# An antibody Fv against an archaeal LSM domain

An arginine projects from an exposed strand of the target, an LSM domain-containing protein from Euryarchaeota, and meets three acidic side chains of the starting antibody Fv. All structures and outcomes described here come from model prediction, not from experiment.

Target sequence: MPAKRKYWDEFERNLGKLVEVHTFDGKVYRGFLSSYEEKHGNIYLERVKEKREIDGEERFEVVEGVGIAFRGHNVTRIIFLER

Starting Fv: VH: QVQLQESGPGLVKPSETLSLTCTVSGGSNRNRSLNVGWIRQPPGKGLEWIGSIDSDGLTHYNPSLKSRVTISVDTSKNQFSLKMNSMTAADTAVYYCARELLEFDFDPDGRFEYFFDYWGQGTLVTVSS VL: QSALTQPPSVSGAPGQRVAISCTGSSANIGGGFAVHWYQQLPRTAPKLLIYGDGERPSGVPDRFSGSQSGTSASLVITGLQPEDEADYFCQSHDEDGNYKVFGTGTKVTVL

The predicted pose of the binder on its target:
Amino acid sequence: MPAKRKYWDEFERNLGKLVEVHTFDGKVYRGFLSSYEEKHGNIYLERVKEKREIDGEERFEVVEGVGIAFRGHNVTRIIFLER
Amino acid sequence: QVQLQESGPGLVKPSETLSLTCTVSGGSNRNRSLNVGWIRQPPGKGLEWIGSIDSDGLTHYNPSLKSRVTISVDTSKNQFSLKMNSMTAADTAVYYCARELLEFDFDPDGRFEYFFDYWGQGTLVTVSS
Amino acid sequence: QSALTQPPSVSGAPGQRVAISCTGSSANIGGGFAVHWYQQLPRTAPKLLIYGDGERPSGVPDRFSGSQSGTSASLVITGLQPEDEADYFCQSHDEDGNYKVFGTGTKVTVL
């Protein structure tokens, strides 16, 4: 279900800024919000890192490629880190 | 990592104006993480939200304090200011600044959540007659 | 708006389970807005412990969990350890974030 229209203004204000995306499979990503699509709730990130556990500590590791498109129905939450 | 540090006088006379500064450093060089809240804690007591300021300079204040409080930002210095007029002994407290995060939850209908992830160490302000 | 209500203190022996309640109103928790939790160790600043729908920031052990229903929320600590002795505060807000409100605080004592 797409988010209410009033909420997309906040996404617009955060274009180009660092966000953290959580997905239904429990994965966590950080990247820069490059675009979004209101109709389907799709979210597009660049310079993406994925949270991994390495040596008992959590770290964000680079995901190869130009970016990741997240289908709206696979995303549980977004945190606007503004960095 | 993002770091916040409060600075200002530790002693204020009754009826005078408190002026505190919060300096934000560290973190990414992408530019501003500008959502900051001010929270205070009287010695031995709980936390009271004073107000917050967003990246556009829009402020929100605790209604009980709003008439006496001004929060502002100097984005060129990553500095946030708190001014509180007409101080009394009841205003004696540790004053914190904290980064306010915004989270959007998609389920069930989409909503925003507001919480404070990084806090400064706090500065004690004593109001003494 | 009144502070969220918490018990002043709770206690338990090492290894036990303690629960801290947080009660608000329809303006905040009862409206479906999340309850966030902070741990304040003696003479230190508060630290984010739980946010959103029970999420734990990095470094917070899974023996801390949060839940909410109706106008109330609960923080549960299982396997209580001596370092858990601290003050705990809940926090919520209204729909648009125009007002944030903290709980009255709960001191956890480890016996």

Numbering is sequential along each chain. The arginine is target R77, and heavy CDR-H3 pairs with its strand through backbone hydrogen bonds to target T76, I78 and F80. Each trial mutates the parent sequence, the best design so far.

## The strand and the surrounding loops

The first trial makes heavy E103L/D107L/F115Y. Heavy E103 forms a salt bridge with target R77 and rests on I79, heavy D107 grazes target T76, and heavy F115 has no stable contact. Against the parent sequence, these mutations are predicted to leave a far poorer binder. No reliable pose emerges, possibly because leucine cannot pair with the arginine's charge.

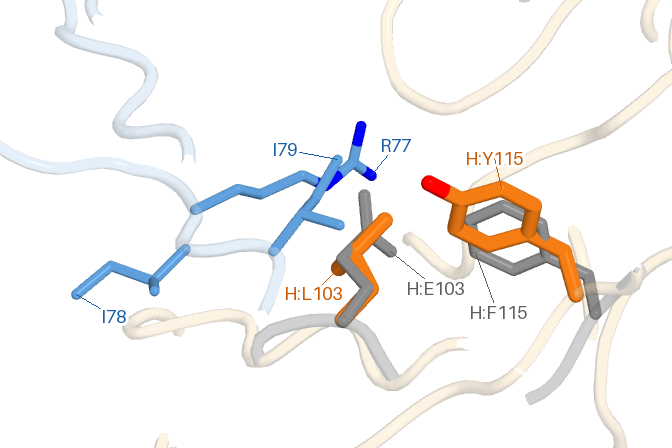
Heavy E103L/F115Y near target R77, I78 and I79, with old side chains gray, new ones orange and target residues blue. Dashes in these pictures mark polar contacts in a single prediction; the text goes by what most predictions agree on, which may be fewer bonds.

Heavy N31W/R32H/R99M replaces peripheral residues: R32 brushes target E82, R99 brushes target L81, and N31 has no lasting partner. For this variant, the predicted strength of binding shrinks sharply. Its placement is uncertain, and such sparse contacts do not explain the loss.

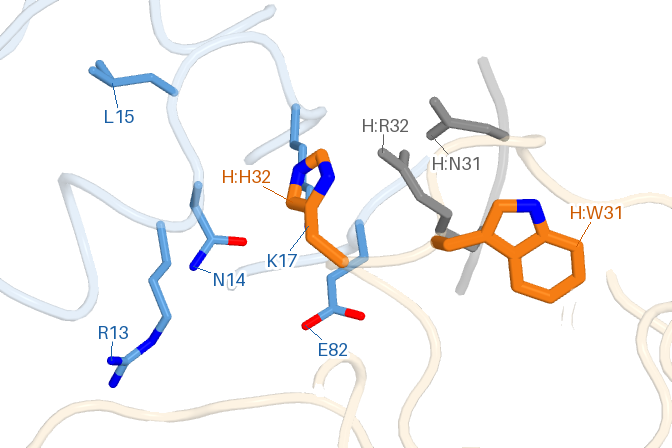
Heavy R32H/N31W laid onto the earlier pose, near target R13, N14, K17 and E82.

In heavy L34I/L58R, the original L34 just reaches target E82, while L58 has no steady contact. The pair is predicted to be roughly binding-neutral. Heavy I34 grazes target L81, and heavy R58 lies against target R13, where like charges may offset the added packing.

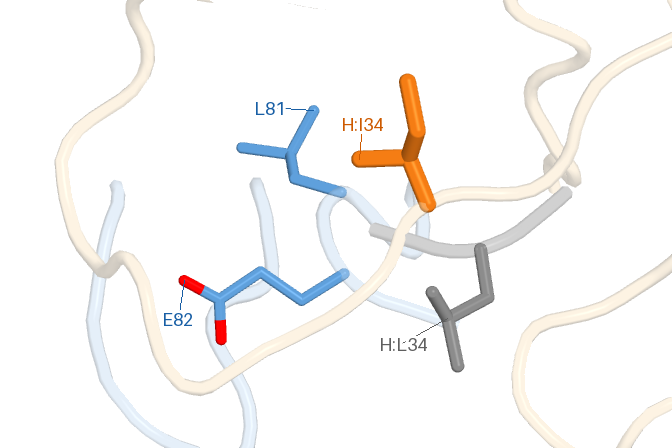
Heavy L34I beside target L81 and E82.

Heavy L58R/D107L/F115Y alters three positions whose only contact is a slight one between heavy D107 and target T76. With these mutations, the binder may well bind far more avidly, by prediction, and it becomes the parent sequence. Heavy L107 packs against target F24, heavy Y115 skims target I79, and heavy R58 stays near target R13. Heavy G110 loses its hydrogen bond to target Y7, and light Y51 its packing on target I79. The new hydrophobic contact with F24 is a plausible cause, though not an isolated one. Since D107L/F115Y is tolerated here, E103L becomes the main suspect in the first trial.

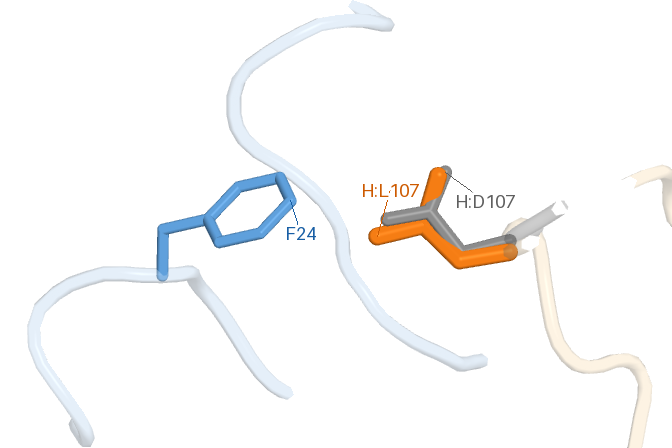
Heavy D107L beside target F24.

Heavy D56Y is next combined with light S58N. The aspartate lies at the edge of target R13, and the serine hydrogen-bonds to target E58. The model suggests that the pair strongly disfavors complex formation. No dependable pose is found, and either the lost negative charge or a disturbed hydrogen bond could be responsible.

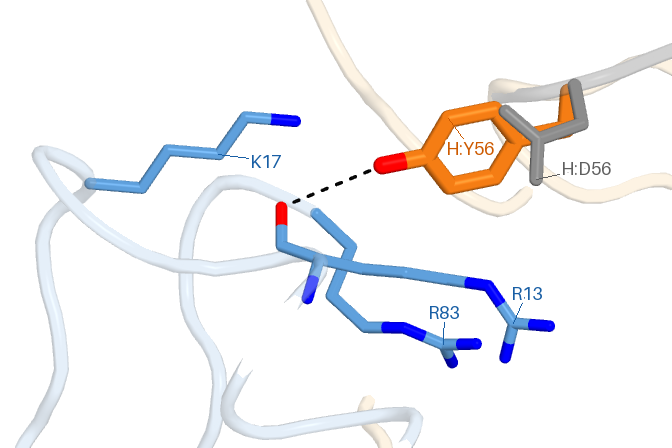
Heavy D56Y near target R13, K17 and R83.

## CDR-H3 between strand and helix

Heavy E103W/F106Y changes the glutamate paired with target R77 and a phenylalanine lying along target V75 to I78. The variant is classified, by prediction, as strongly affinity-reducing. It has no convincing pose. Tryptophan forfeits the salt bridge, and tyrosine may force a hydroxyl into a largely nonpolar space.

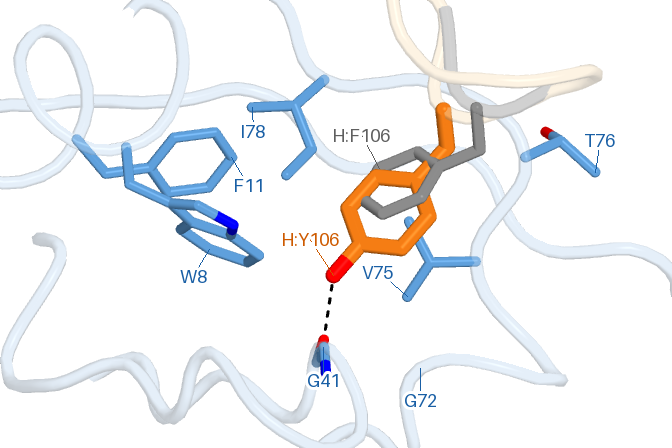
Heavy F106Y among target F11, V75, T76 and I78.

Heavy S33A/L101D/F112L follows. S33 grazes target E82 and R83, L101 covers target I79 and L81, and F112 rests on Y7 and E10 of the target helix. Against the parent sequence, this set is predicted to leave a poorer binder. The pose changes: heavy A33 hydrogen-bonds through its backbone to target G16, heavy D101 pairs with target R47, and heavy L112 moves to target L81 and E82. Aspartate probably suits the hydrophobic I79 and L81 surface badly, which could drive the shift.

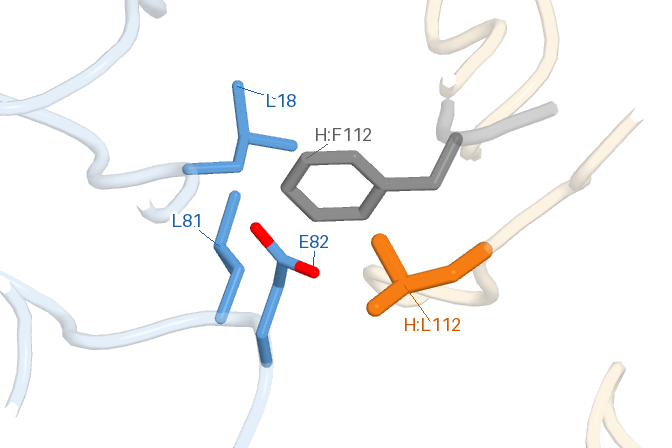
Heavy F112L near target L18, L81 and E82, with the old binder laid onto the new pose.

Heavy F104E/F112E is tried with light Y51F. Heavy F104 contacts target Y7 and F11, heavy F112 contacts target Y7 and E10, and light Y51 brushes target H22 and I79. For this variant, the computed strength of binding falls steeply. The model cannot place it reliably. The glutamates presumably sacrifice aromatic packing, and one would also face the negative charge of target E10.

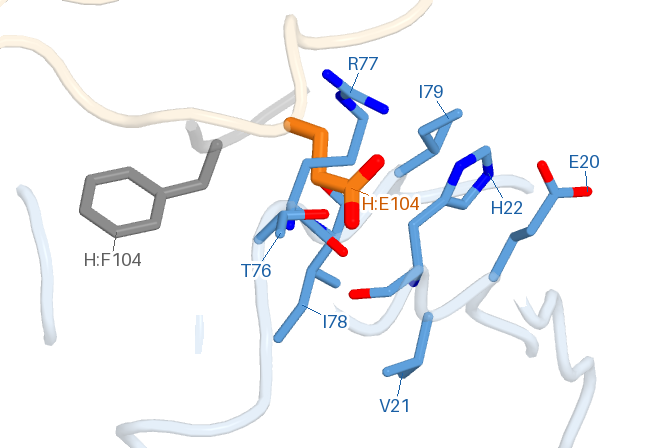
Heavy F104E laid onto the earlier pose, near target H22 and T76 to I79.

## The target's C-terminus and the edge of the site

In heavy N35T/Y115K, the asparagine packs against the terminal target R83 and the tyrosine only skims target I79. The pair is a large predicted loss for binding. No pose is trustworthy. Branching at heavy 35 or a new charge at heavy 115 might disturb the loops, but the contacts leave the cause open.

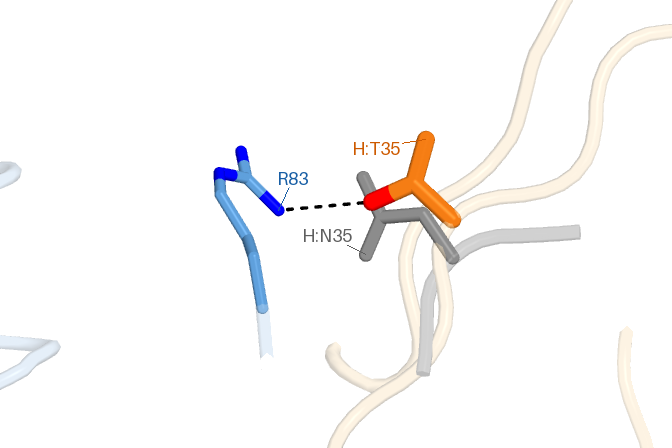
Heavy N35T beside target R83.

Heavy R32G with light Y51F removes an arginine now salt-bridged to target E82 and trims a tyrosine marginally touching target H22 and I79. With these mutations, the binder is expected to bind much as before, so the parent sequence stays. Neither new residue keeps a contact, but heavy R30 takes over the E82 bridge and hydrogen-bonds to the backbone of target G16, probably compensating. Tolerance of light Y51F here points to the two glutamates in the earlier trial that included it.

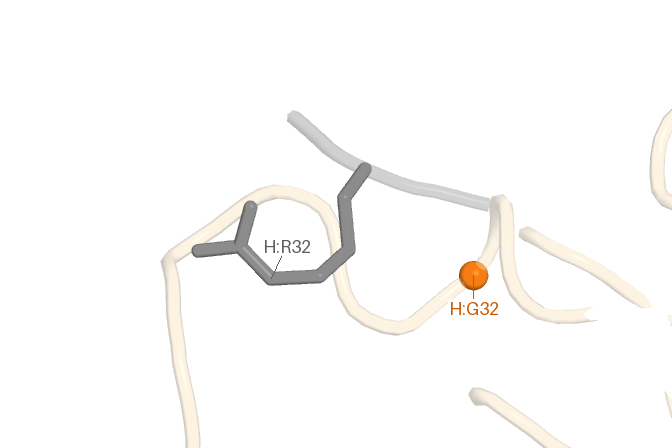
Heavy R32G, with the old binder laid onto the new pose and no target residue close enough to draw.

## Around target R77 and Y7

Heavy F104D/F106Q with light E55D replaces the rings lying on target Y7 and F11 and on V75 to I78, and shortens a glutamate paired with target R77. By prediction, the combination strongly disfavors complex formation. No credible pose remains. Polar side chains are probably poor covers for this hydrophobic surface, and the shorter light-chain acid may not reach R77.

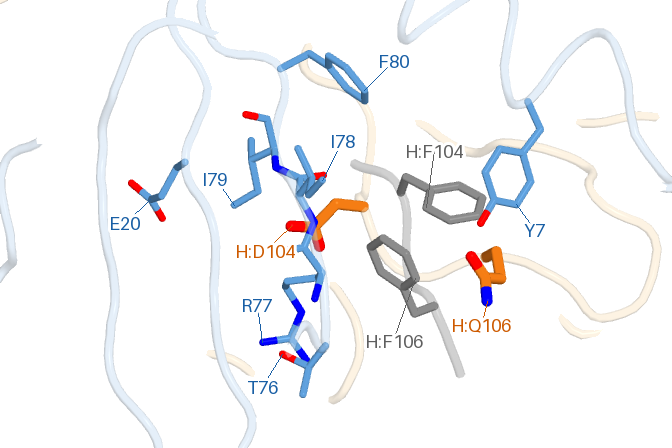
Heavy F104D/F106Q laid onto the earlier pose, near target Y7 and T76 to F80.

Heavy S55A/D105G alters a serine grazing target R83 and an aspartate salt-bridged to target R77. Its predicted classification is strongly affinity-reducing. The pose is unresolved. Glycine removes a charge and may loosen CDR-H3, although the lost serine hydroxyl could also matter.

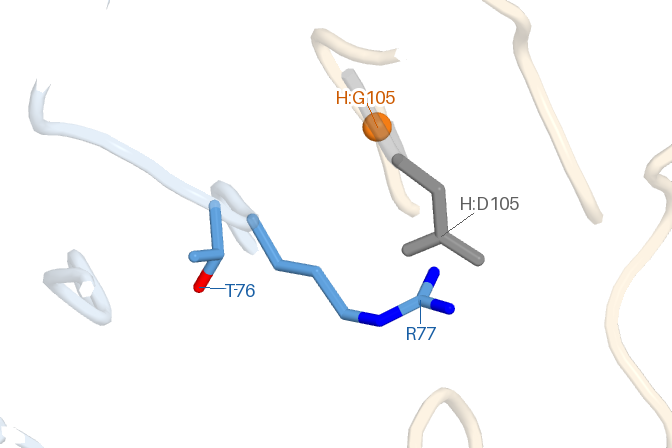
Heavy D105G near target T76 and R77.

Heavy E103Y/F112I exchanges the glutamate on target R77 and I79 and the ring on target Y7 and E10. Against the parent sequence, it is predicted to leave a much poorer binder. Again the model settles on no pose. Leucine, tryptophan and tyrosine at heavy 103 all accompany large losses, suggesting a need for the acid, though none is tested alone.

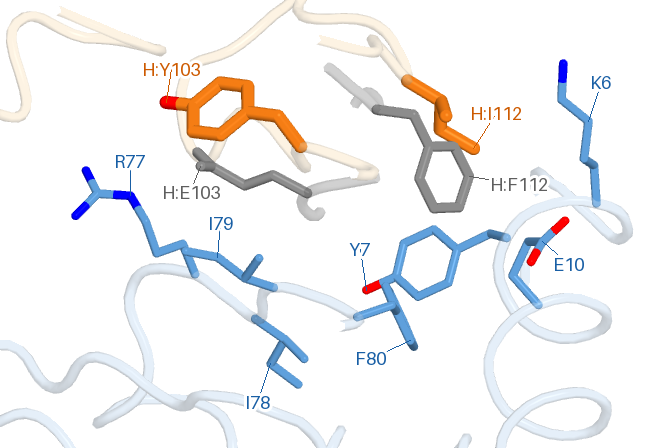
Heavy F112I/E103Y laid onto the earlier pose, near target K6, Y7, E10, R77 and I79.

Heavy L101E with light E55K changes the leucine over target I79 and L81 and another acidic partner of target R77. For this variant, the predicted strength of binding drops greatly. It lacks a reliable pose. Lysine would repel R77, while glutamate, like aspartate before it, would put charge on a nonpolar patch.

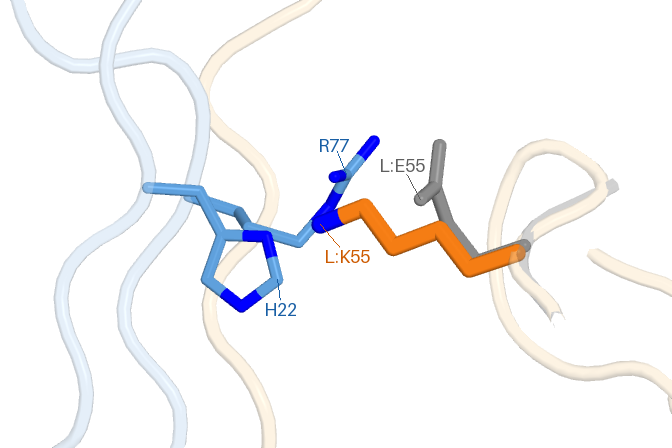
Light E55K laid onto the earlier pose, near target H22 and R77.

In heavy N35A/F104I, the asparagine rests on target R83, and the phenylalanine on target Y7 and F11. The pair is a large predicted gain for binding and becomes the parent sequence. Heavy A35 still touches R83. Heavy I104 keeps the backbone hydrogen bond to target I78 and packs against target Y7, I78 and F80. Heavy S33 and S55 gain contacts with target K17, and S55 a backbone hydrogen bond to target R83. Smaller side chains may let the loops seat more closely, with isoleucine preserving the hydrophobicity that the acids at heavy 104 lacked. The two contributions cannot be separated.

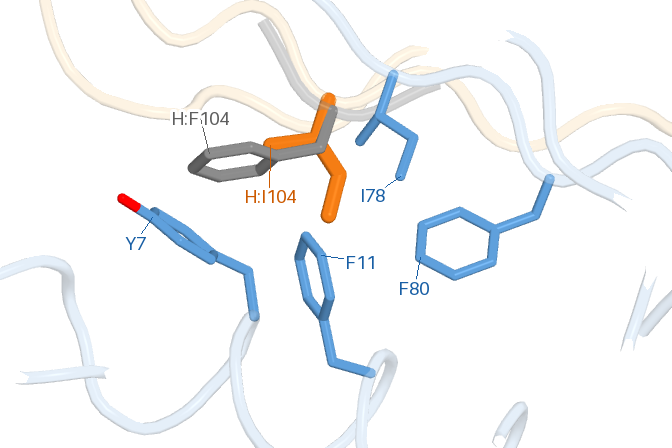
Heavy F104I among target Y7, F11, I78 and F80.

Heavy L34Q/D54W/F112L changes a leucine brushing target L81 to R83, an aspartate against target R83, and the ring spanning target K6, Y7 and E10. With these mutations, the binder may well bind far less avidly, according to the model. Heavy Q34 remains marginal, heavy W54 packs on R83, and heavy L112 no longer reaches E10. Heavy S55 gains packing on target R83 and heavy I104 on target F11, but heavy E100 loses its hydrogen bond to R83 and heavy F106 leaves target I43. Bulk and lost charge beside R83, or thinner coverage of the helix, could explain the result.

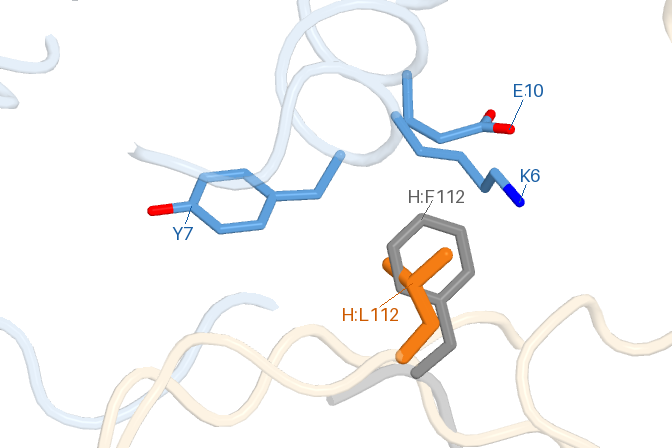
Heavy F112L beside target K6, Y7 and E10.

## The interface as a whole

The best design carries heavy N35A/L58R/F104I/D107L/F115Y. It is predicted to bind far better than the starting Fv, with a confidently modelled interface.

Final Fv: VH: QVQLQESGPGLVKPSETLSLTCTVSGGSNRNRSLAVGWIRQPPGKGLEWIGSIDSDGRTHYNPSLKSRVTISVDTSKNQFSLKMNSMTAADTAVYYCARELLEIDFLPDGRFEYYFDYWGQGTLVTVSS VL: QSALTQPPSVSGAPGQRVAISCTGSSANIGGGFAVHWYQQLPRTAPKLLIYGDGERPSGVPDRFSGSQSGTSASLVITGLQPEDEADYFCQSHDEDGNYKVFGTGTKVTVL

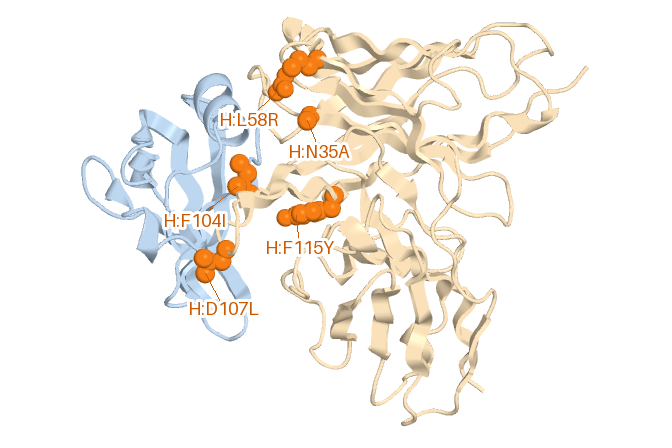
The final complex, with the target pale blue, the binder pale orange and side chains that differ from the start as orange spheres.

The predictions favor a CDR-H3 that pairs with the backbone of target T76, I78 and F80 and covers the neighboring hydrophobic surface. This means leucine at heavy 101 over target I79 and L81, isoleucine at heavy 104 among target Y7, I78 and F80, and leucine at heavy 107 on target F24. Phenylalanine is favored at heavy 106, between strand and helix, and at heavy 112, along the helix.

Target R77 appears to want acidic partners at heavy 103 and light 55. Heavy D105 is also worth retaining, although its salt bridge is absent from the final model. Target R83 is accommodated by a small residue at heavy 35, acids at heavy 54 and 100, and hydrogen bonds from heavy S55, while heavy R58 pairs with target E10. Because the mutations come in groups, these preferences remain inferences. The predictions argue against charged or polar residues on the hydrophobic patches, removal or reversal of the charges around R77, and added bulk beside R83.